User: An arginine sits amid the site I'm looking at, near where a helical face meets loops bearing methionine and cysteine. The target is a double zinc ribbon protein, and the design is a 63-residue minibinder.

Target sequence: MKMMNNEEAMVELHECFNCLRFRSDLSVLNYKKALVLAIKALRKQIPMKPNNIKDILDFSGNYYTSRGNCPMCGRERVSKSDLYCDKCGQKFDWE

Starting binder: NNKIIVKILADIALALLEIYAEEKGIEGSEKAKKMKKEILKSAEKGEESIFKALDKLEKFINQ

Predicted complex (target, then binder):
Amino acid sequence: MKMMNNEEAMVELHECFNCLRFRSDLSVLNYKKALVLAIKALRKQIPMKPNNIKDILDFSGNYYTSRGNCPMCGRERVSKSDLYCDKCGQKFDWE
Amino acid sequence: NNKIIVKILADIALALLEIYAEEKGIEGSEKAKKMKKEILKSAEKGEESIFKALDKLEKFINQ
Repeated sequence: MKMMNNEEAMVELHECFNCLRFRSDLSVLNYKKALVLAIKALRKQIPMKPNNIKDILDFSGNYYTSRGNCPMCGRERVSKSDLYCDKCGQKFDWE
Repeated sequence: NNKIIVKILADIALALLEIYAEEKGIEGSEKAKKMKKEILKSAEKGEESIFKALDKLEKFINQ
């Protein structure tokens, strides 16, 4: 089974959206809206680096963790242990 | 890398603006032209900017 990554899926869904672009009847409007929603959700699965990353040290001065802000919605106090923003669903890249 | 995602997000933001403008009867108005220009400027700034612009547009339309 071949696997499609999230960026490739966004491209394919955008192609579907464009196939419907010239149609304006009500039956197509919901398809367009659903495709936009799906494309936005897929973008959130592509990792983004948090903003304002700060490293936190333990009592001995050794690295403990990192914290920052969600780059998509601005949610404060996201932690390196968080894979996703609990407010907006954006996936993080802590690397 | 980011260019294709920026293009996709900009295209769907412009399409949403078209739908909104038709529903409100403001196609070709100065307001619609200004909103289009802001979307295009956001796309020029990069992927994060255009995503935020798209998200803001959707919230505005759905209120």

How do they meet?

Advisor: That arginine is the target's R43, and the binder's first and third helices both touch it. The first also lies along target H14, F17 and V36, while the third reaches target K40 and M72. All structures and binding outcomes here are predictions, and experiments might disagree.

User: What happens in the first trial, L16D?

Advisor: L16, in the binder's first helix, rests against target V36. With aspartate, the binder is predicted to bind much better, and this becomes the working design. D16 keeps that contact and forms a salt bridge with target K40, so charge pairing probably helps. The pose also shifts, bringing binder D11 against target R21.

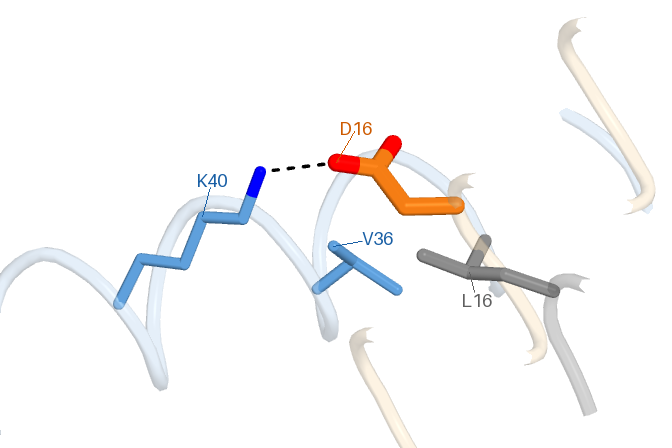
L16D is shown with the old side chain gray, the new one orange, and target V36 and K40 blue. Only one of the repeated predictions is pictured each time, with dashes for its possible hydrogen bonds; the discussion ignores those that don't recur across predictions.

User: What about I8S with I12L?

Advisor: In the first helix, I8 touches target M10, V11 and H14, and I12 touches target V36 and I39. Predicted binding is much worse, so both isoleucines stay. In a shifted pose, S8 hydrogen-bonds to target R43, while L12 meets target H14, I39 and K40. Altered hydrophobic packing may unseat the helix, though the two effects can't be separated.

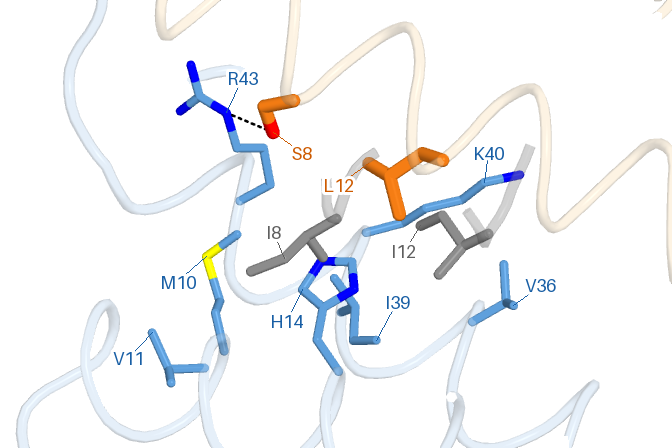
I8S and I12L appear among target M10, H14, V36, I39 and R43.

User: And I4Y with F51T?

Advisor: I4 only grazes target V11, whereas F51, in the third helix, lies against target R43, M48 and M72. The pair is predicted to bind worse and is dropped. Y4 makes no lasting contact, and T51 retains only target M72. Either replacement could be responsible.

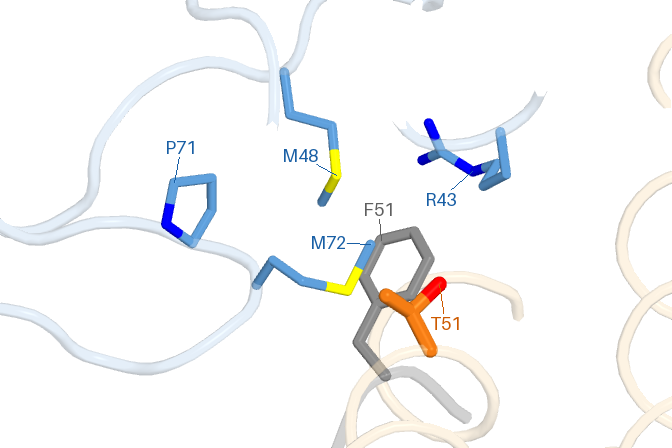
F51T is drawn with target R43, M48, P71 and M72.

User: How do I5M and I19F fare?

Advisor: Toward opposite ends of the first helix, I5 touches target E7 and M10, and I19 touches target L29 and K33. This version is predicted to bind better and becomes the working design. M5 keeps the same partners, while F19 adds target K32 and V36. Methionine's flexibility or the ring's breadth might help, but neither is isolated here.

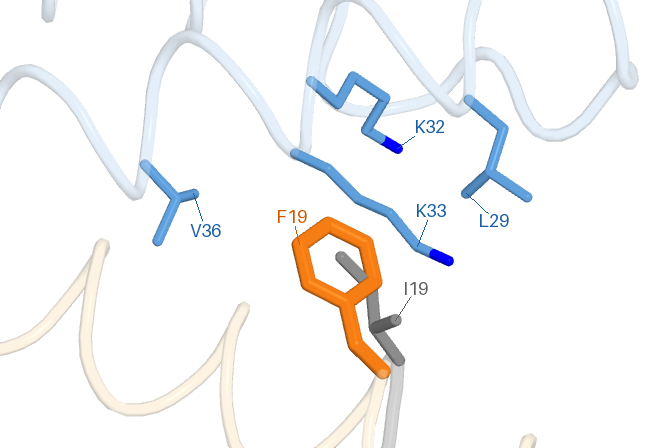
I19F appears beside target L29, K32, K33 and V36.

User: What comes of L9Y, A32V and D55S together?

Advisor: L9 leans on target R43, A32 in the binder's second helix has no stable target contact, and D55 in the third brushes target M72. Predicted binding is much better, and all three replacements enter the working design. Y9 spans target M10, R43 and I46, while V32 remains without a partner. S55 nestles against target M72 and hydrogen-bonds to the backbone of target P71 and M72. Wider aromatic packing and a small hydroxyl that fits the loop are both plausible contributors.

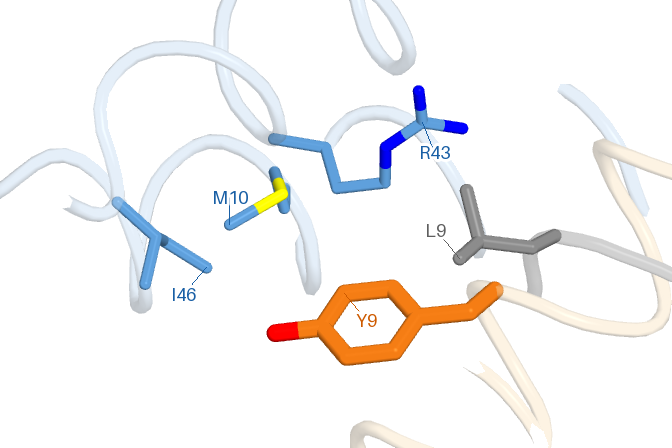
L9Y is shown with target M10, R43 and I46.

User: What about M5A with L54Q?

Advisor: M5 contacts target E7 and M10, and L54, in the third helix, contacts target R43 and M72. The variant is predicted to bind worse and is set aside. A5 loses steady contact, and Q54 trades its packing for a hydrogen bond to target R43. That bond may not repay the nonpolar contact lost across the two positions.

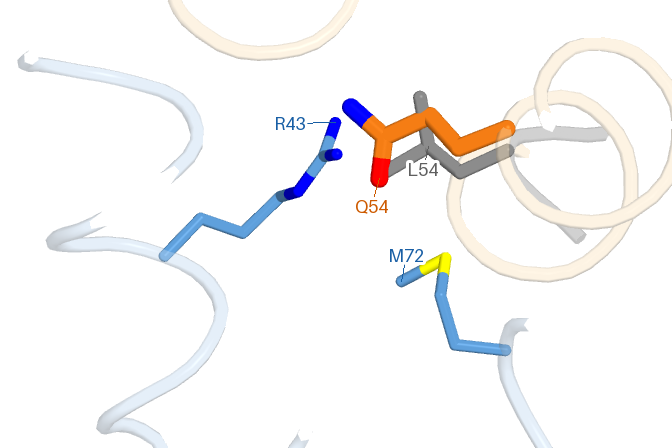
L54Q appears with target R43 and M72.

User: And the combination of D11Q, F19V and F51L?

Advisor: D11 hydrogen-bonds to target H14 and forms a salt bridge with target R21. F19 covers target L29, K32, K33 and V36, and F51 meets target R43, M48 and M72. The prediction is much worse binding, so none is kept. The pose moves, leaving Q11 against target H14 without either polar bond, V19 on target F17, K32 and K33, and L51 on target M48 alone. Lost charge pairing and smaller side chains may share the blame.

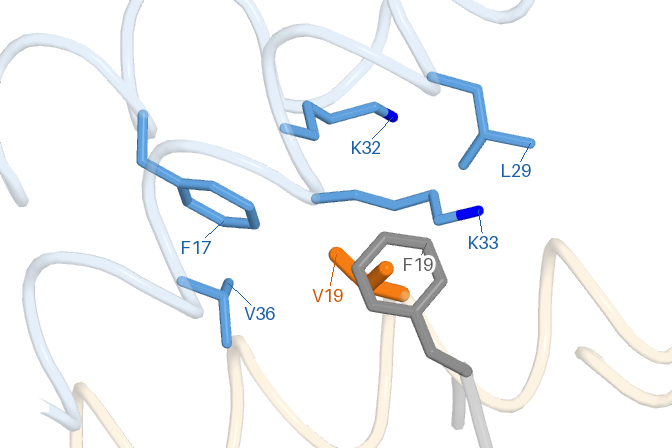
F19V is drawn among target F17, L29, K32, K33 and V36.

User: What does F19I do alone?

Advisor: It removes the ring lying across target L29, K32, K33 and V36. The binder is predicted to bind about as well, and the working design keeps F19. I19 touches only target K33 and V36, which suggests that a bulky aliphatic group is enough here.

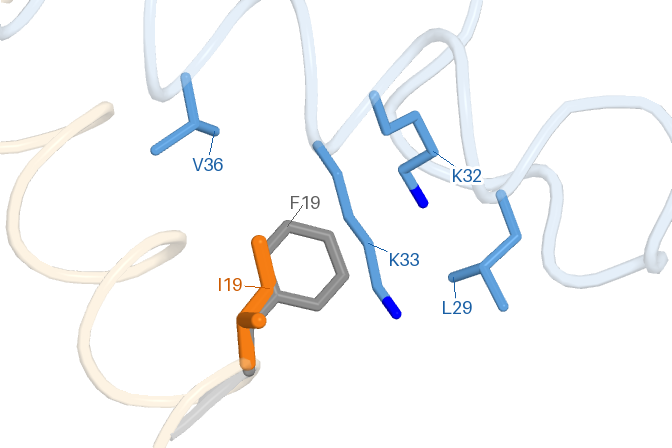
F19I is shown beside target L29, K32, K33 and V36.

User: How about Y9W with F19A?

Advisor: Y9 touches target M10, R43 and I46, while F19 covers the patch around target V36. This pair is predicted to bind much worse and is discarded. W9 holds only target R43, A19 has no stable contact, and binder S55 loses its bond to target P71. Alanine is probably too short, and tryptophan may fit less well than tyrosine.

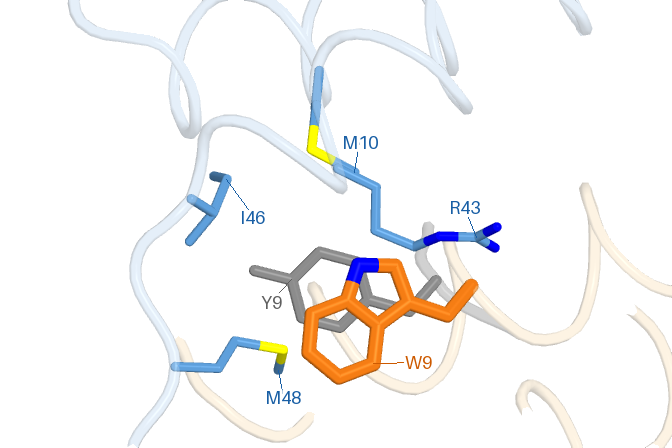
Y9W appears with target M10, R43, I46 and M48.

User: What happens with D11L?

Advisor: D11, midway along the first helix, bonds with target H14 and R21. Leucine makes predicted binding worse, so aspartate stays. L11 still rests on the histidine but can form neither the hydrogen bond nor the salt bridge. As a lone replacement, it points to the value of those polar interactions.

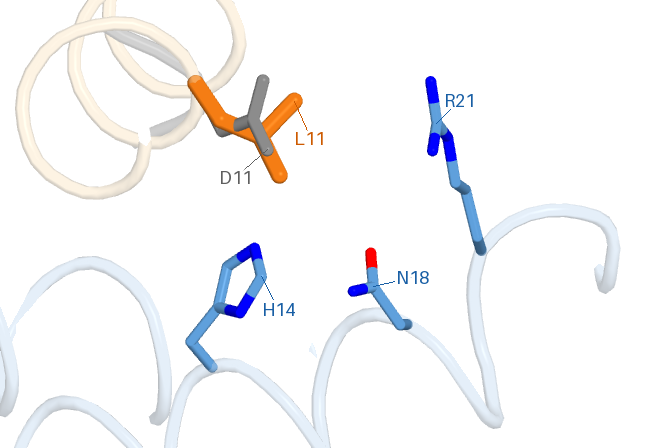
D11L is drawn with target H14, N18 and R21.

User: And M5E with F51A?

Advisor: M5 lies against target E7 and M10, and F51 against target R43, M48 and M72. The result is predicted to bind worse, leaving the working design unchanged. E5 puts a negative charge near target E7, and A51 just skims target M48. Repulsion and lost packing could both contribute.

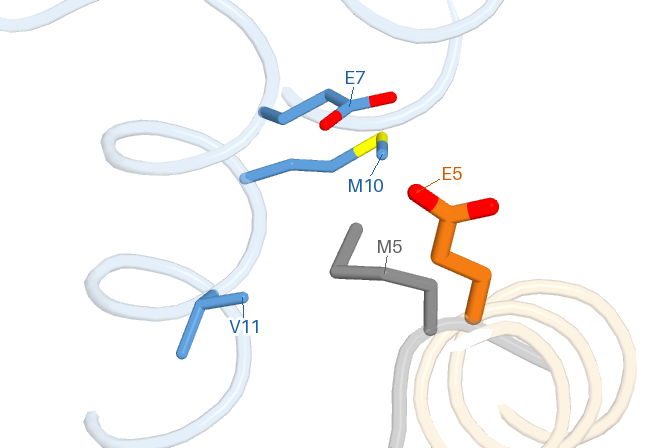
M5E appears beside target E7, M10 and V11.

User: What does F51N do by itself?

Advisor: The outgoing ring touches target R43, M48 and M72. Predicted binding is about the same, and F51 is retained. N51 hydrogen-bonds to target R43, perhaps offsetting the lost packing. The threonine, leucine and alanine variants show no such bond.

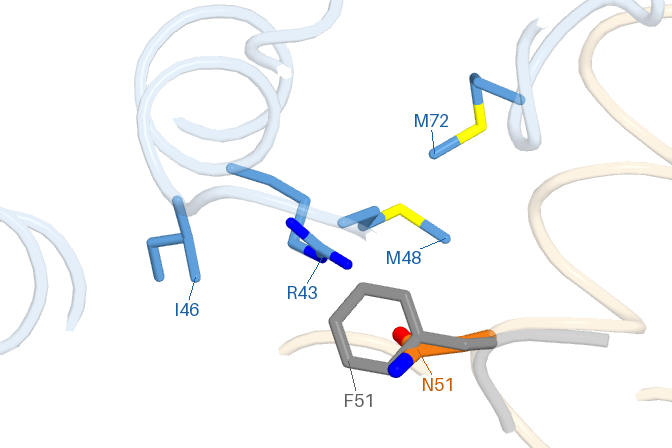
F51N is shown among target R43, I46, M48 and M72.

User: What about N62Q?

Advisor: N62, near the binder's C-terminus, has no consistent target partner. The variant is predicted to bind similarly and isn't adopted. The longer Q62 reaches target K87, but this peripheral contact seems to add little.

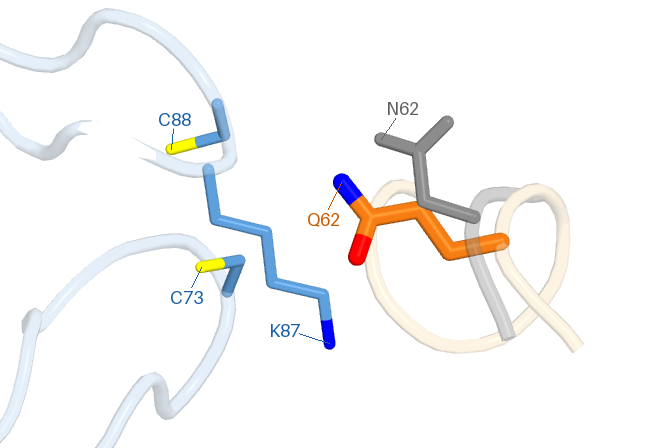
N62Q is drawn with target C73, K87 and C88.

User: How does the trial of I8T and I12V go?

Advisor: In the working design, I8 touches target V11 and H14, and I12 touches target F17, V36 and I39. The pair is predicted to bind worse, so neither carries forward. The pose shifts, with T8 on target M10 and H14, and V12 on target F17 and I39. Shorter side chains probably fill this largely nonpolar surface less well.

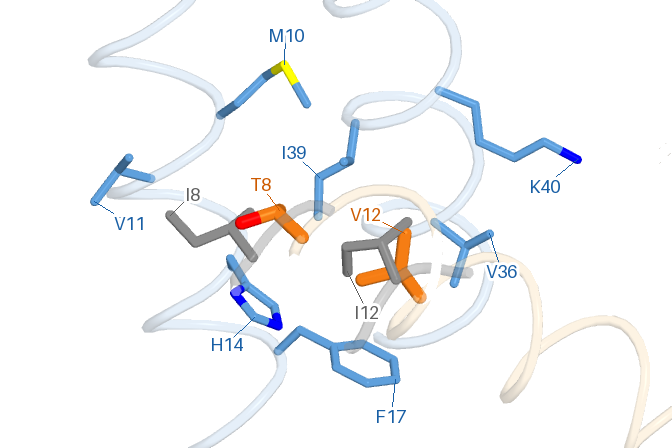
I8T and I12V appear among target M10, V11, H14, F17, V36 and I39.

User: And A15S with K59F?

Advisor: A15, in the first helix, sits against target F17, and K59, in the third, against target C73. Predicted binding is worse, and both replacements are dropped. S15 and F59 keep the same partners, so their contacts don't explain the result, although binder E58 loses touch with target C88.

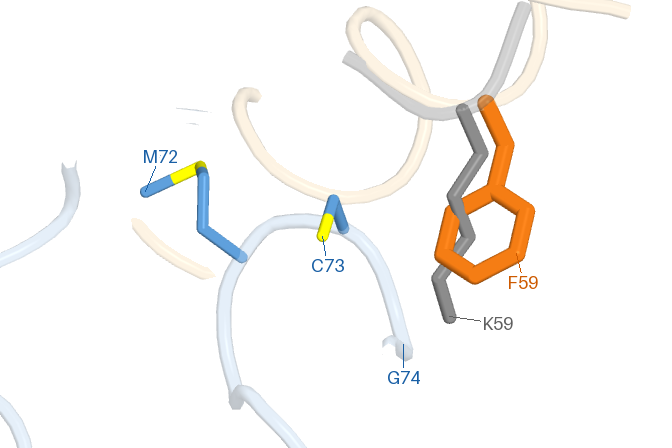
K59F is shown beside target M72, C73 and G74.

User: What comes of M5I, D11G and E58M?

Advisor: M5 touches target E7 and M10, and D11 bonds with target H14 and R21. E58, in the third helix, forms a salt bridge with target K44 and contacts target M72, C73 and C88. This variant is predicted to bind much worse and is not kept. Its placement is too uncertain to assign contacts. Removing two salt bridges and putting flexible glycine in a helix are possible causes.

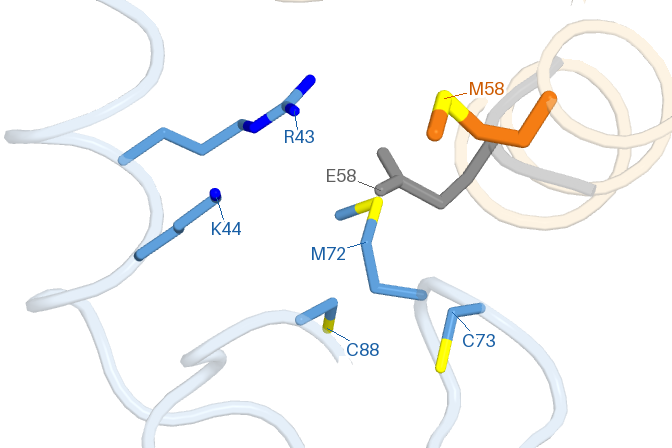
E58M is drawn with target R43, K44, M72, C73 and C88.

User: What happens with K59Q?

Advisor: K59 rests on target C73. With glutamine the binder is predicted to bind about equally well, so lysine stays. Q59 makes the same contact, suggesting that the positive charge matters little.

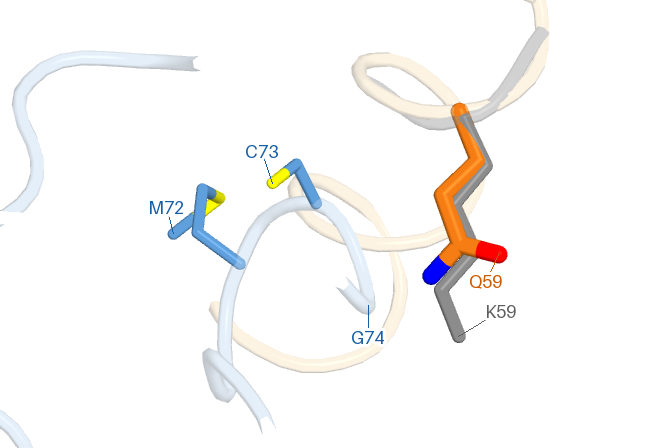
K59Q appears with target M72, C73 and G74.

User: Which design is best overall, and what does this target want?

Advisor: The best carries I5M, L9Y, L16D, I19F, A32V and D55S. It is predicted to bind much better than the start, with a confidently modelled interface.

Final binder: NNKIMVKIYADIALADLEFYAEEKGIEGSEKVKKMKKEILKSAEKGEESIFKALSKLEKFINQ

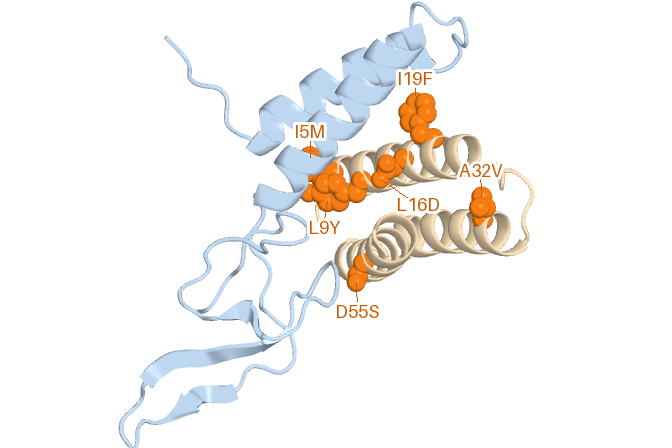
The whole final complex shows the target in pale blue and the binder in pale orange, with side chains that differ from the start as orange spheres.

The predictions favor a first helix that combines acidic residues with hydrophobic packing. Single replacements support binder D16, paired with target K40, and binder D11, paired with target H14 and R21. Grouped replacements suggest keeping isoleucine at binder positions 8 and 12, methionine at 5, tyrosine at 9 and perhaps alanine at 15. Position 19 accepts phenylalanine or isoleucine.

On the binder's third helix, the favored design places L54 against target R43 and M72, S55 at the loop backbone and E58 beside target K44, though none is tested alone. Binder position 51 can meet target R43 with a ring or a hydrogen-bonding amide, and 59 and 62 tolerate glutamine.

The predictions argue against removing the acid at binder position 11 and, less directly, against shrinking 5, 8, 12 or 19, putting tryptophan at 9, or placing a negative charge beside target E7.